Side-chain swaps in a nanobody directed at a TusA family protein

The target was a sulfurtransferase TusA family protein from Clostridium.

Target sequence: MSYYKMNIIGRINLSDYSNIHDYMEIIGPEDEFTVMMENSNEEDIQVLCNMLQTEKFNILEKGGSENGWLFIRANKKK

Starting nanobody, numbered sequentially rather than by an antibody scheme: QVQLQESGGGLVQPGGSLRLSCAASGFTFDTYLESWVRQAPGEGREWVSDINRDGSYIYYADSVKGRFTIARDNVKNTLYLLMDSLKSDDTAVYYCARLDVSRGLPLYRFYWGQGTQVTVSS

The two are predicted to dock like this:
Amino acid sequence: MSYYKMNIIGRINLSDYSNIHDYMEIIGPEDEFTVMMENSNEEDIQVLCNMLQTEKFNILEKGGSENGWLFIRANKKK
Amino acid sequence: QVQLQESGGGLVQPGGSLRLSCAASGFTFDTYLESWVRQAPGEGREWVSDINRDGSYIYYADSVKGRFTIARDNVKNTLYLLMDSLKSDDTAVYYCARLDVSRGLPLYRFYWGQGTQVTVSS
């Protein structure tokens, strides 16, 4: 069981999407993955959700913090 | 099958200019982001510049701001990097990279080119 967390500071870019993909390759069914995002828009959130769903992840929670950060928390199905 | 092919690299003197091209071929989804990435010998990858589909978002690394220009030709399905005022520190293999996503479906794909060598030396 492992907890993976990725913080994206500034505008999300292709490097960030590549790193998210790499994390999804090593995450197992009992593991959790959280992506924290400082400066995201609606389209980026949709792309992240599409990536997670494509790789058979369950989106457990989406939310925001008081200082404007957004997060997506997920685990891998079964 | 999508392939990305870079071209336009070569040997150039300091202060010179080059234009790199990245041609895409084969079946693709809709492009979400494209990037130029470089790697010098013995160093990690440096993400040089990004551009989105309509050009409304463009990113440059601090090391190249004001000297490099990213552009896309949607008709030719080709990504460009115009490099001006080249320095020895710009010597690297330059790769194009691309994230495609399908509209309305949970499908995405990363594509990477094979790279083109840029050498800045007198």

Every structure and binding outcome described here came from computational prediction, and none was measured.

(1) The first variant swapped Y to F at binder position 32 in CDR1 and L to F at 99 in CDR3. The predicted change in binding was a decrease. F32 still lay against target Y17, E43 and V47 but, lacking a hydroxyl, lost the hydrogen bond to D44. F99 reached beyond target L14 and Y17 to V47 and M51, while binder L107 lost its backbone hydrogen bond to target T54. The wider packing apparently did not compensate, and the starting design remained the parent, the best design so far.

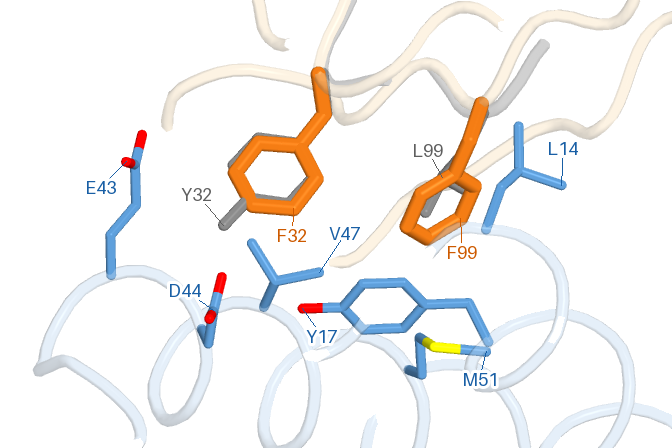
Y to F at 32 and L to F at 99 near target L14, Y17, D44 and V47, with old side chains gray, new ones orange and target residues blue. Only one of the repeated predictions is pictured each time, with dashes for its possible hydrogen bonds; a bond that most other predictions lack is treated as absent in the text.

(2) Incorporating D to L at position 50 in CDR2 and Y to R at 108 in CDR3 was predicted to reduce affinity greatly. In the parent, D50 hydrogen-bonded to the backbone of target L14, while Y108 bonded to target H21 and E55 and rested against M51 and T54. The variant could not be placed reliably. Leucine offers no side-chain hydrogen bond and arginine no aromatic ring, so either swap could have been responsible.

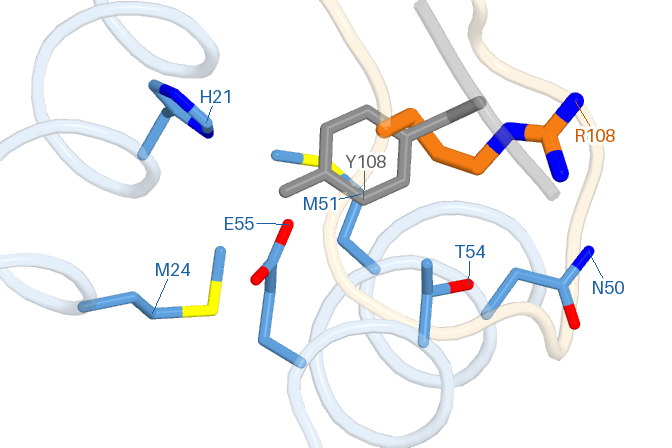
Y to R at 108, overlaid on the parent's pose, near target H21, M51, T54 and E55.

(3) With L to Y at position 33 in CDR1 and F to P at 110 in CDR3, the modelled grip loosened sharply. L33 had contacted target N13, L14 and Y17, and F110 had covered target L14, Y17, S18, H21 and M51. No dependable binding mode emerged. Proline probably could not replace that broad aromatic surface, and tyrosine may have crowded position 33.

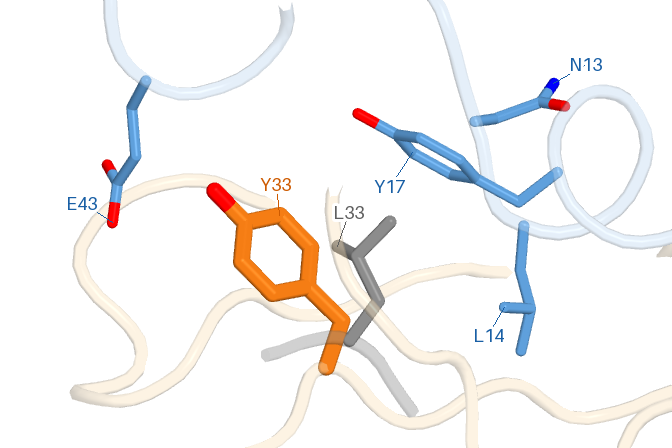
L to Y at 33, overlaid on the parent's pose, near target N13, L14 and Y17.

(4) Swapping R to I at position 98 and Y to I at 108, both in CDR3, made a much looser binder in the prediction. R98 had only grazed target L14, whereas Y108 had bonded to target H21 and E55. The new contacts were uncertain, but isoleucine's inability to form those bonds was a plausible cause.

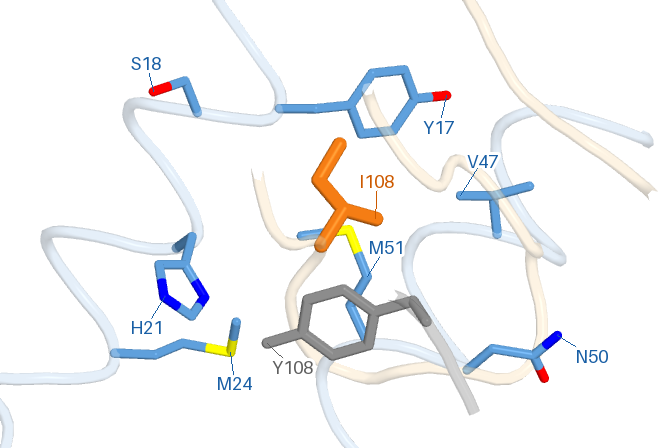
Y to I at 108, overlaid on the parent's pose, near target H21, M24 and M51.

(5) Following S to Y at position 35 in CDR1, with P to T at 106 and F to Y at 110 in CDR3, computed affinity turned out far lower. S35 and F110 had both touched target L14, and the P106 backbone had bonded to target T54. Extra bulk around L14 may have interfered, although there was no trustworthy structure to show it.

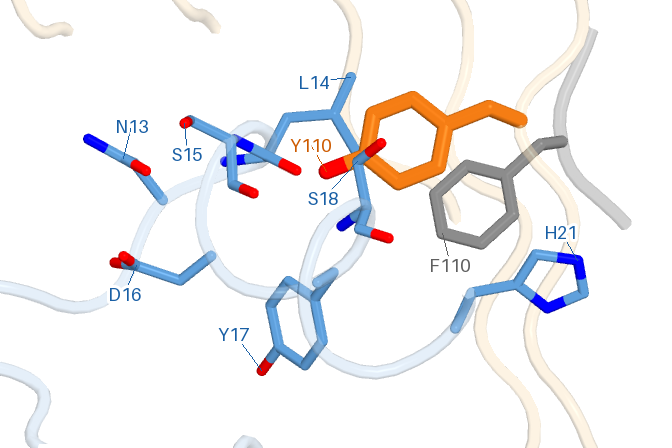
F to Y at 110, overlaid on the parent's pose, near target L14, Y17, S18 and H21.

(6) For A to V at position 97 and F to Q at 110, both in CDR3, the predicted change in binding was a large decrease. A97 had made only marginal contact with target L14, and the variant's placement was unresolved. Flexible, polar glutamine was presumably a poor substitute for a ring lying against target L14, Y17 and M51.

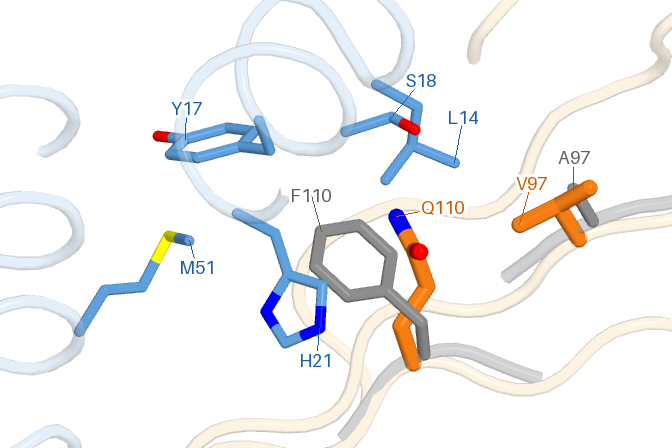
F to Q at 110 and A to V at 97, with target L14, Y17, H21 and M51.

(7) Incorporating D to E at position 50 in CDR2 and L to S at 107 in CDR3 boosted predicted affinity. The longer E50 kept the hydrogen bond to the target L14 backbone and also settled against N13 and L14. The backbone at 107 retained its bond to target T54 and added one to N50. These gains seemingly outweighed the contacts that binder S35 lost with target L14, and framework W47 with target L14 and S18. Neither swap was tested alone, and both passed into the new parent.

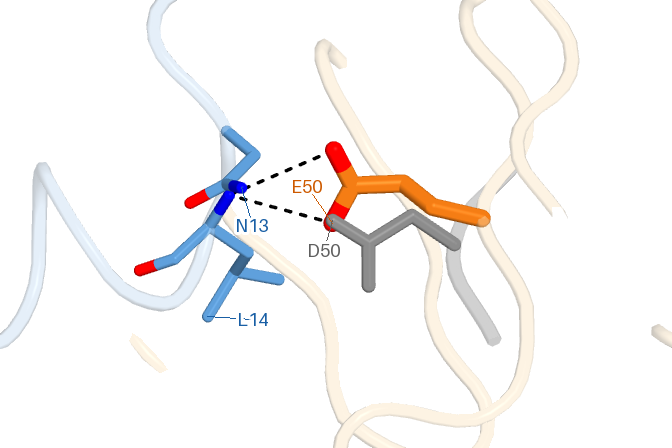
D to E at 50 beside target N13 and L14.

(8) With S to R at position 35, S to K at 102 in CDR3 and Y to F at 108, the predicted grip loosened greatly, leaving no reliable structure. The serines had only brushed target L14 and N50, respectively. Phenylalanine preserved the ring at 108 but removed the hydroxyl suited to bonding with target H21 and E55. A long, charged arginine beside target L14 could equally have done the damage.

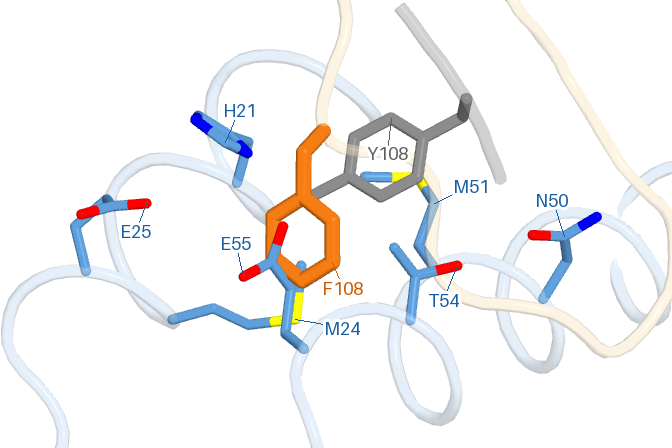
Y to F at 108, overlaid on the parent's pose, near target H21, M51, T54 and E55.

(9) Swapping P to D at position 106 and F to N at 110 was predicted to give a far looser binder than the parent. P106 had rested on target Q53 and bonded to T54 through its backbone. The variant's contacts could not be established, but asparagine was probably too small and polar for the helical surface that F110 had covered, and losing proline may have relaxed the loop.

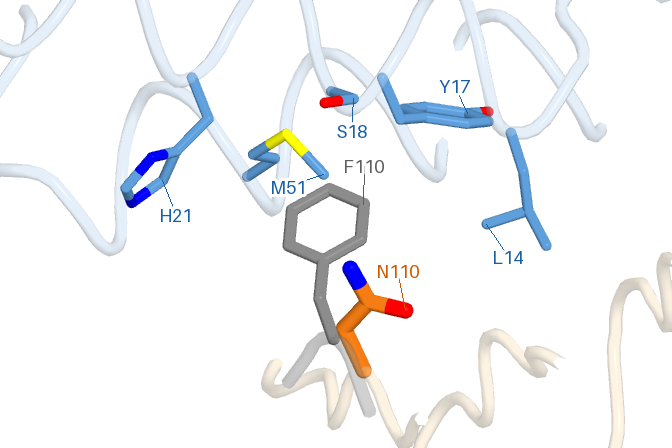
F to N at 110, with target L14, Y17, S18, H21 and M51.

(10) After Y to F at position 32 and Y to V at 108, modelled affinity turned out much lower. F32 kept its packing but lost hydrogen bonding to the side chain and backbone of target D44. V108 touched target N50 and M51 and made a backbone bond to T54, yet no longer engaged H21 or E55. Binder S107 also lost its bond to target N50. Valine appeared too short and nonpolar to replace Y108, though its effect was not isolated.

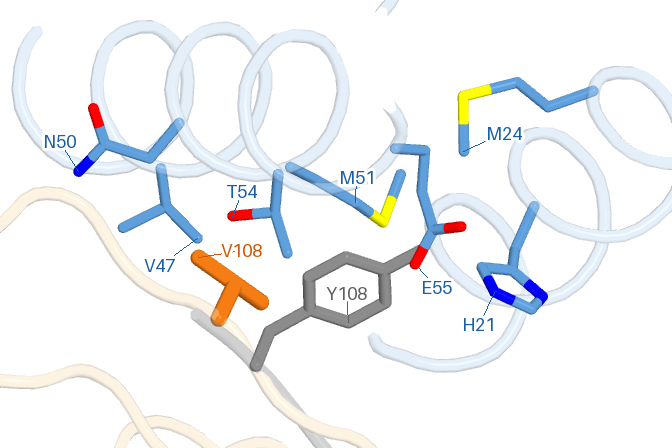
Y to V at 108, with target H21, N50, M51, T54 and E55.

(11) For S to W at position 35 and F to Q at 110, the computed change in binding was a steep decrease. Both original residues had bordered target L14, S35 only lightly. With no credible model of the complex, crowding by tryptophan and loss of the F110 ring both remained possible explanations.

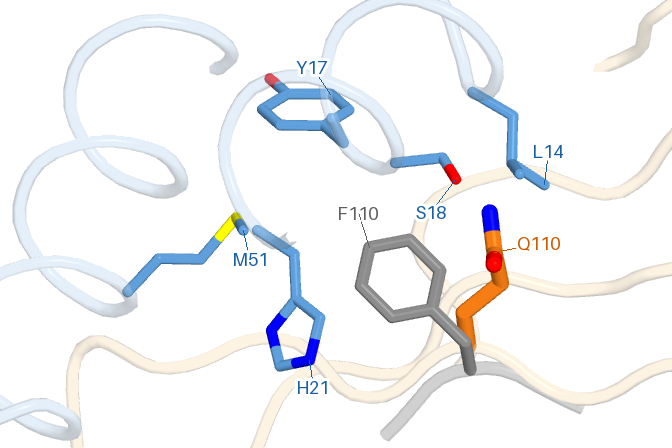
F to Q at 110, overlaid on the parent's pose, near target L14, Y17, H21 and M51.

(12) Incorporating L to F at position 33, E to D at 50 and V to L at 101 in CDR3 reduced predicted affinity. F33 still met target N13, L14 and Y17, and L101 still met V47. The shorter D50 bonded to target N13 in place of the L14 backbone. Binder W47 regained target L14 and S18, and S107 gained a bond to target T54, but S107 lost target N50 and P106 lost target Q53 and T54. The lost backbone bonds may have mattered more than the gains.

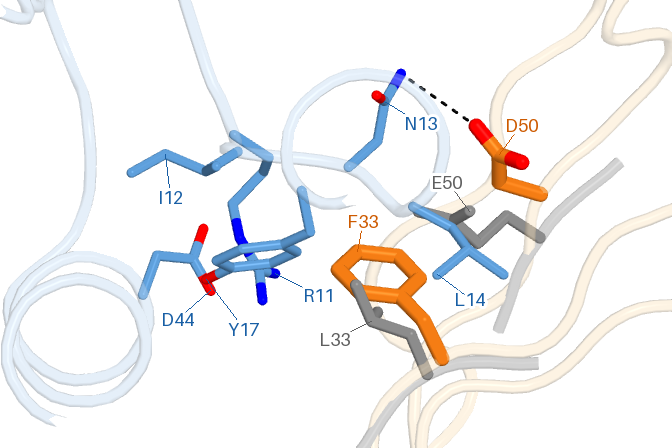
L to F at 33 and E to D at 50, with target R11, N13, L14 and Y17.

(13) With Y to F at position 32 and L to W at 33, the computed grip loosened drastically, and the binder's placement became uncertain. The first swap removed the hydroxyl that had bonded to target D44. The second put a large indole where leucine had fitted against target N13, L14 and Y17, possibly exceeding the available room.

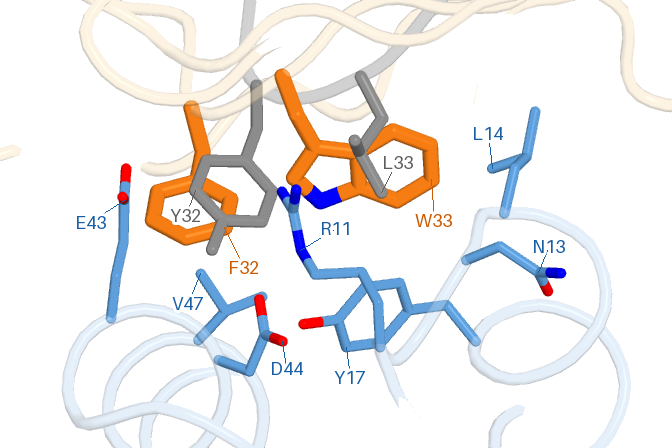
Y to F at 32 and L to W at 33, with target N13, L14, Y17 and D44.

(14) Swapping S to D at position 102 and R to L at 103, both in CDR3, made a tighter binder in the prediction. D102, like the serine, only skimmed target N50. R103 had made no persistent contact, whereas L103 lay against target Q46 and N50, although binder P106 lost contact with target Q53. Leucine's packing along the helix offered a plausible explanation, but the more negative charge of the loop could also have contributed. This variant became the parent.

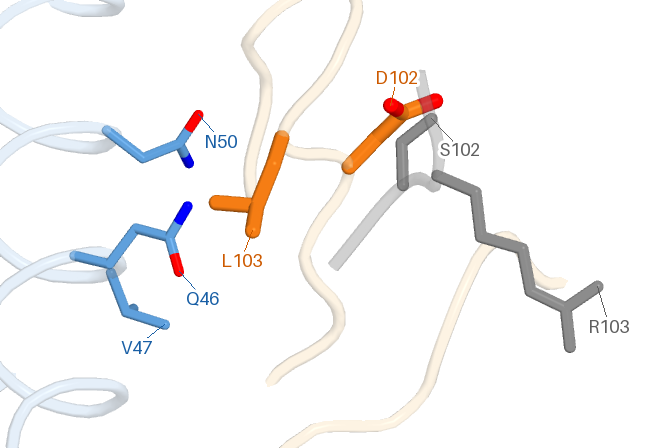
R to L at 103 and S to D at 102 near target Q46, V47 and N50, with the earlier binder overlaid on the variant's pose.

(15) Following Y to S at position 32, L to K at 33 and S to T at 107, predicted affinity turned out far lower. Y32 and L33 had together covered a target patch including L14, Y17 and V47, and the S107 backbone had bonded to target N50. No convincing complex was obtained. A small serine and a charged lysine probably suited that largely hydrophobic patch poorly, while threonine's contribution was unknown.

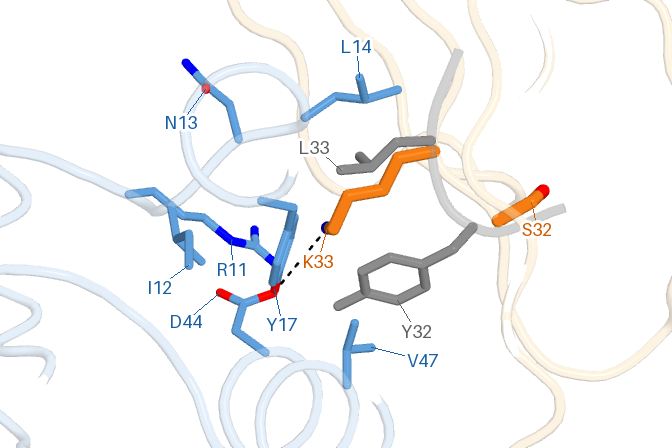
L to K at 33 and Y to S at 32, with target L14, Y17, D44 and V47.

(16) For Y to F at position 32, Y to E at 57 in CDR2 and V to I at 101, the predicted change in binding was an increase. F32 kept target Y17, E43 and V47 while giving up hydrogen bonding to D44, and I101 stayed against V47. E57 lacked the tyrosine's contact with target R11, which now formed a salt bridge with binder E50. Binder S35 and W47 gained contact with target L14 and N13, respectively. Conversely, L33 lost target N13, E50 its packing against target L14, and binder R53 a salt bridge to target E43. The new charge pair or a better fit by isoleucine may have tipped the balance, and the hydroxyl at 32 was evidently dispensable in this setting. All three swaps were carried forward.

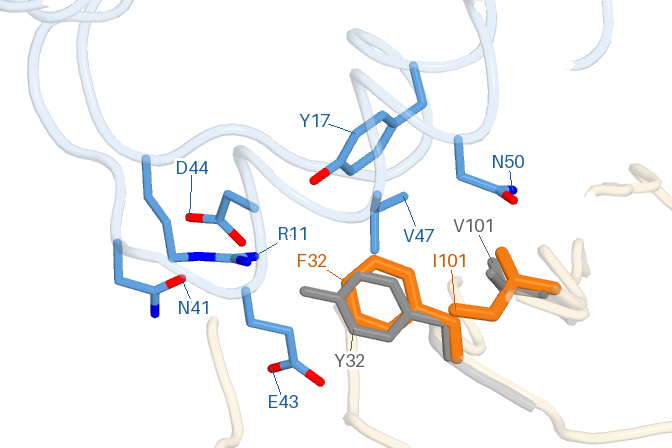
Y to F at 32 and V to I at 101, with target Y17, E43, D44 and V47.

(17) Incorporating I to L at position 101 and S to E at 107 was predicted to reduce affinity sharply. L101 still touched target V47. E107, however, lost the backbone bond to target N50 and scarcely reached T54, and binder L103 also parted from N50. This suggested a shift of CDR3 along the helix, which either swap might have caused, and the parent was retained.

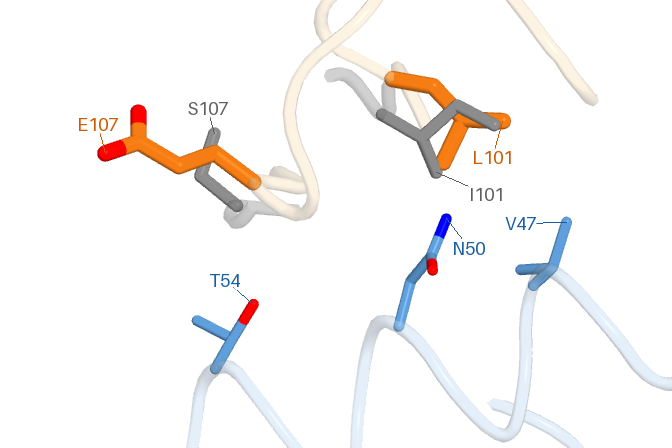
I to L at 101 and S to E at 107, with target V47, N50 and T54.

The best design overall was variant 16, which was predicted to bind far better than the starting nanobody. It carried Y to F at 32, D to E at 50, Y to E at 57, V to I at 101, S to D at 102, R to L at 103 and L to S at 107.

Final sequence: QVQLQESGGGLVQPGGSLRLSCAASGFTFDTFLESWVRQAPGEGREWVSEINRDGSEIYYADSVKGRFTIARDNVKNTLYLLMDSLKSDDTAVYYCARLDIDLGLPSYRFYWGQGTQVTVSS

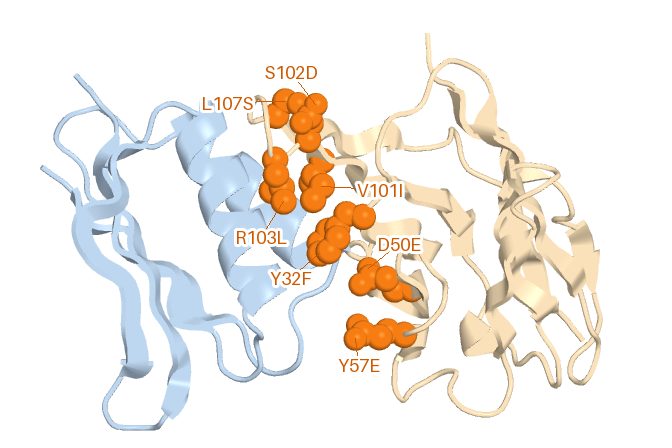
The whole final complex, with the target pale blue, the binder pale orange and side chains that differ from the start as orange spheres.

The predictions favored a binder that covered the target's helices with aromatic and aliphatic side chains. Binder F110 spanned target L14, Y17, S18, H21 and M51, while Y108 combined ring packing with hydrogen bonds to target H21 and E55. Every variant that replaced either fared far worse, although each carried other swaps too. Around them, the favored residues were an aromatic ring at 32 against target Y17, E43 and V47, leucines at 33 and 99 against target L14 and Y17, and a beta-branched valine or isoleucine at 101 against target V47.

Beyond that core, the predictions favored glutamate at 50, which reached both target R11 and the L14 backbone, leucine at 103 against target Q46 and N50, and a small serine at 107 whose backbone bonded to target N50. They argued against losing the rings at 108 and 110, bulkier or charged residues at 33 and 35, leucine at 101, and changes that drew CDR3 away from target N50. Because the swaps always came in combination, each of these preferences remained an inference.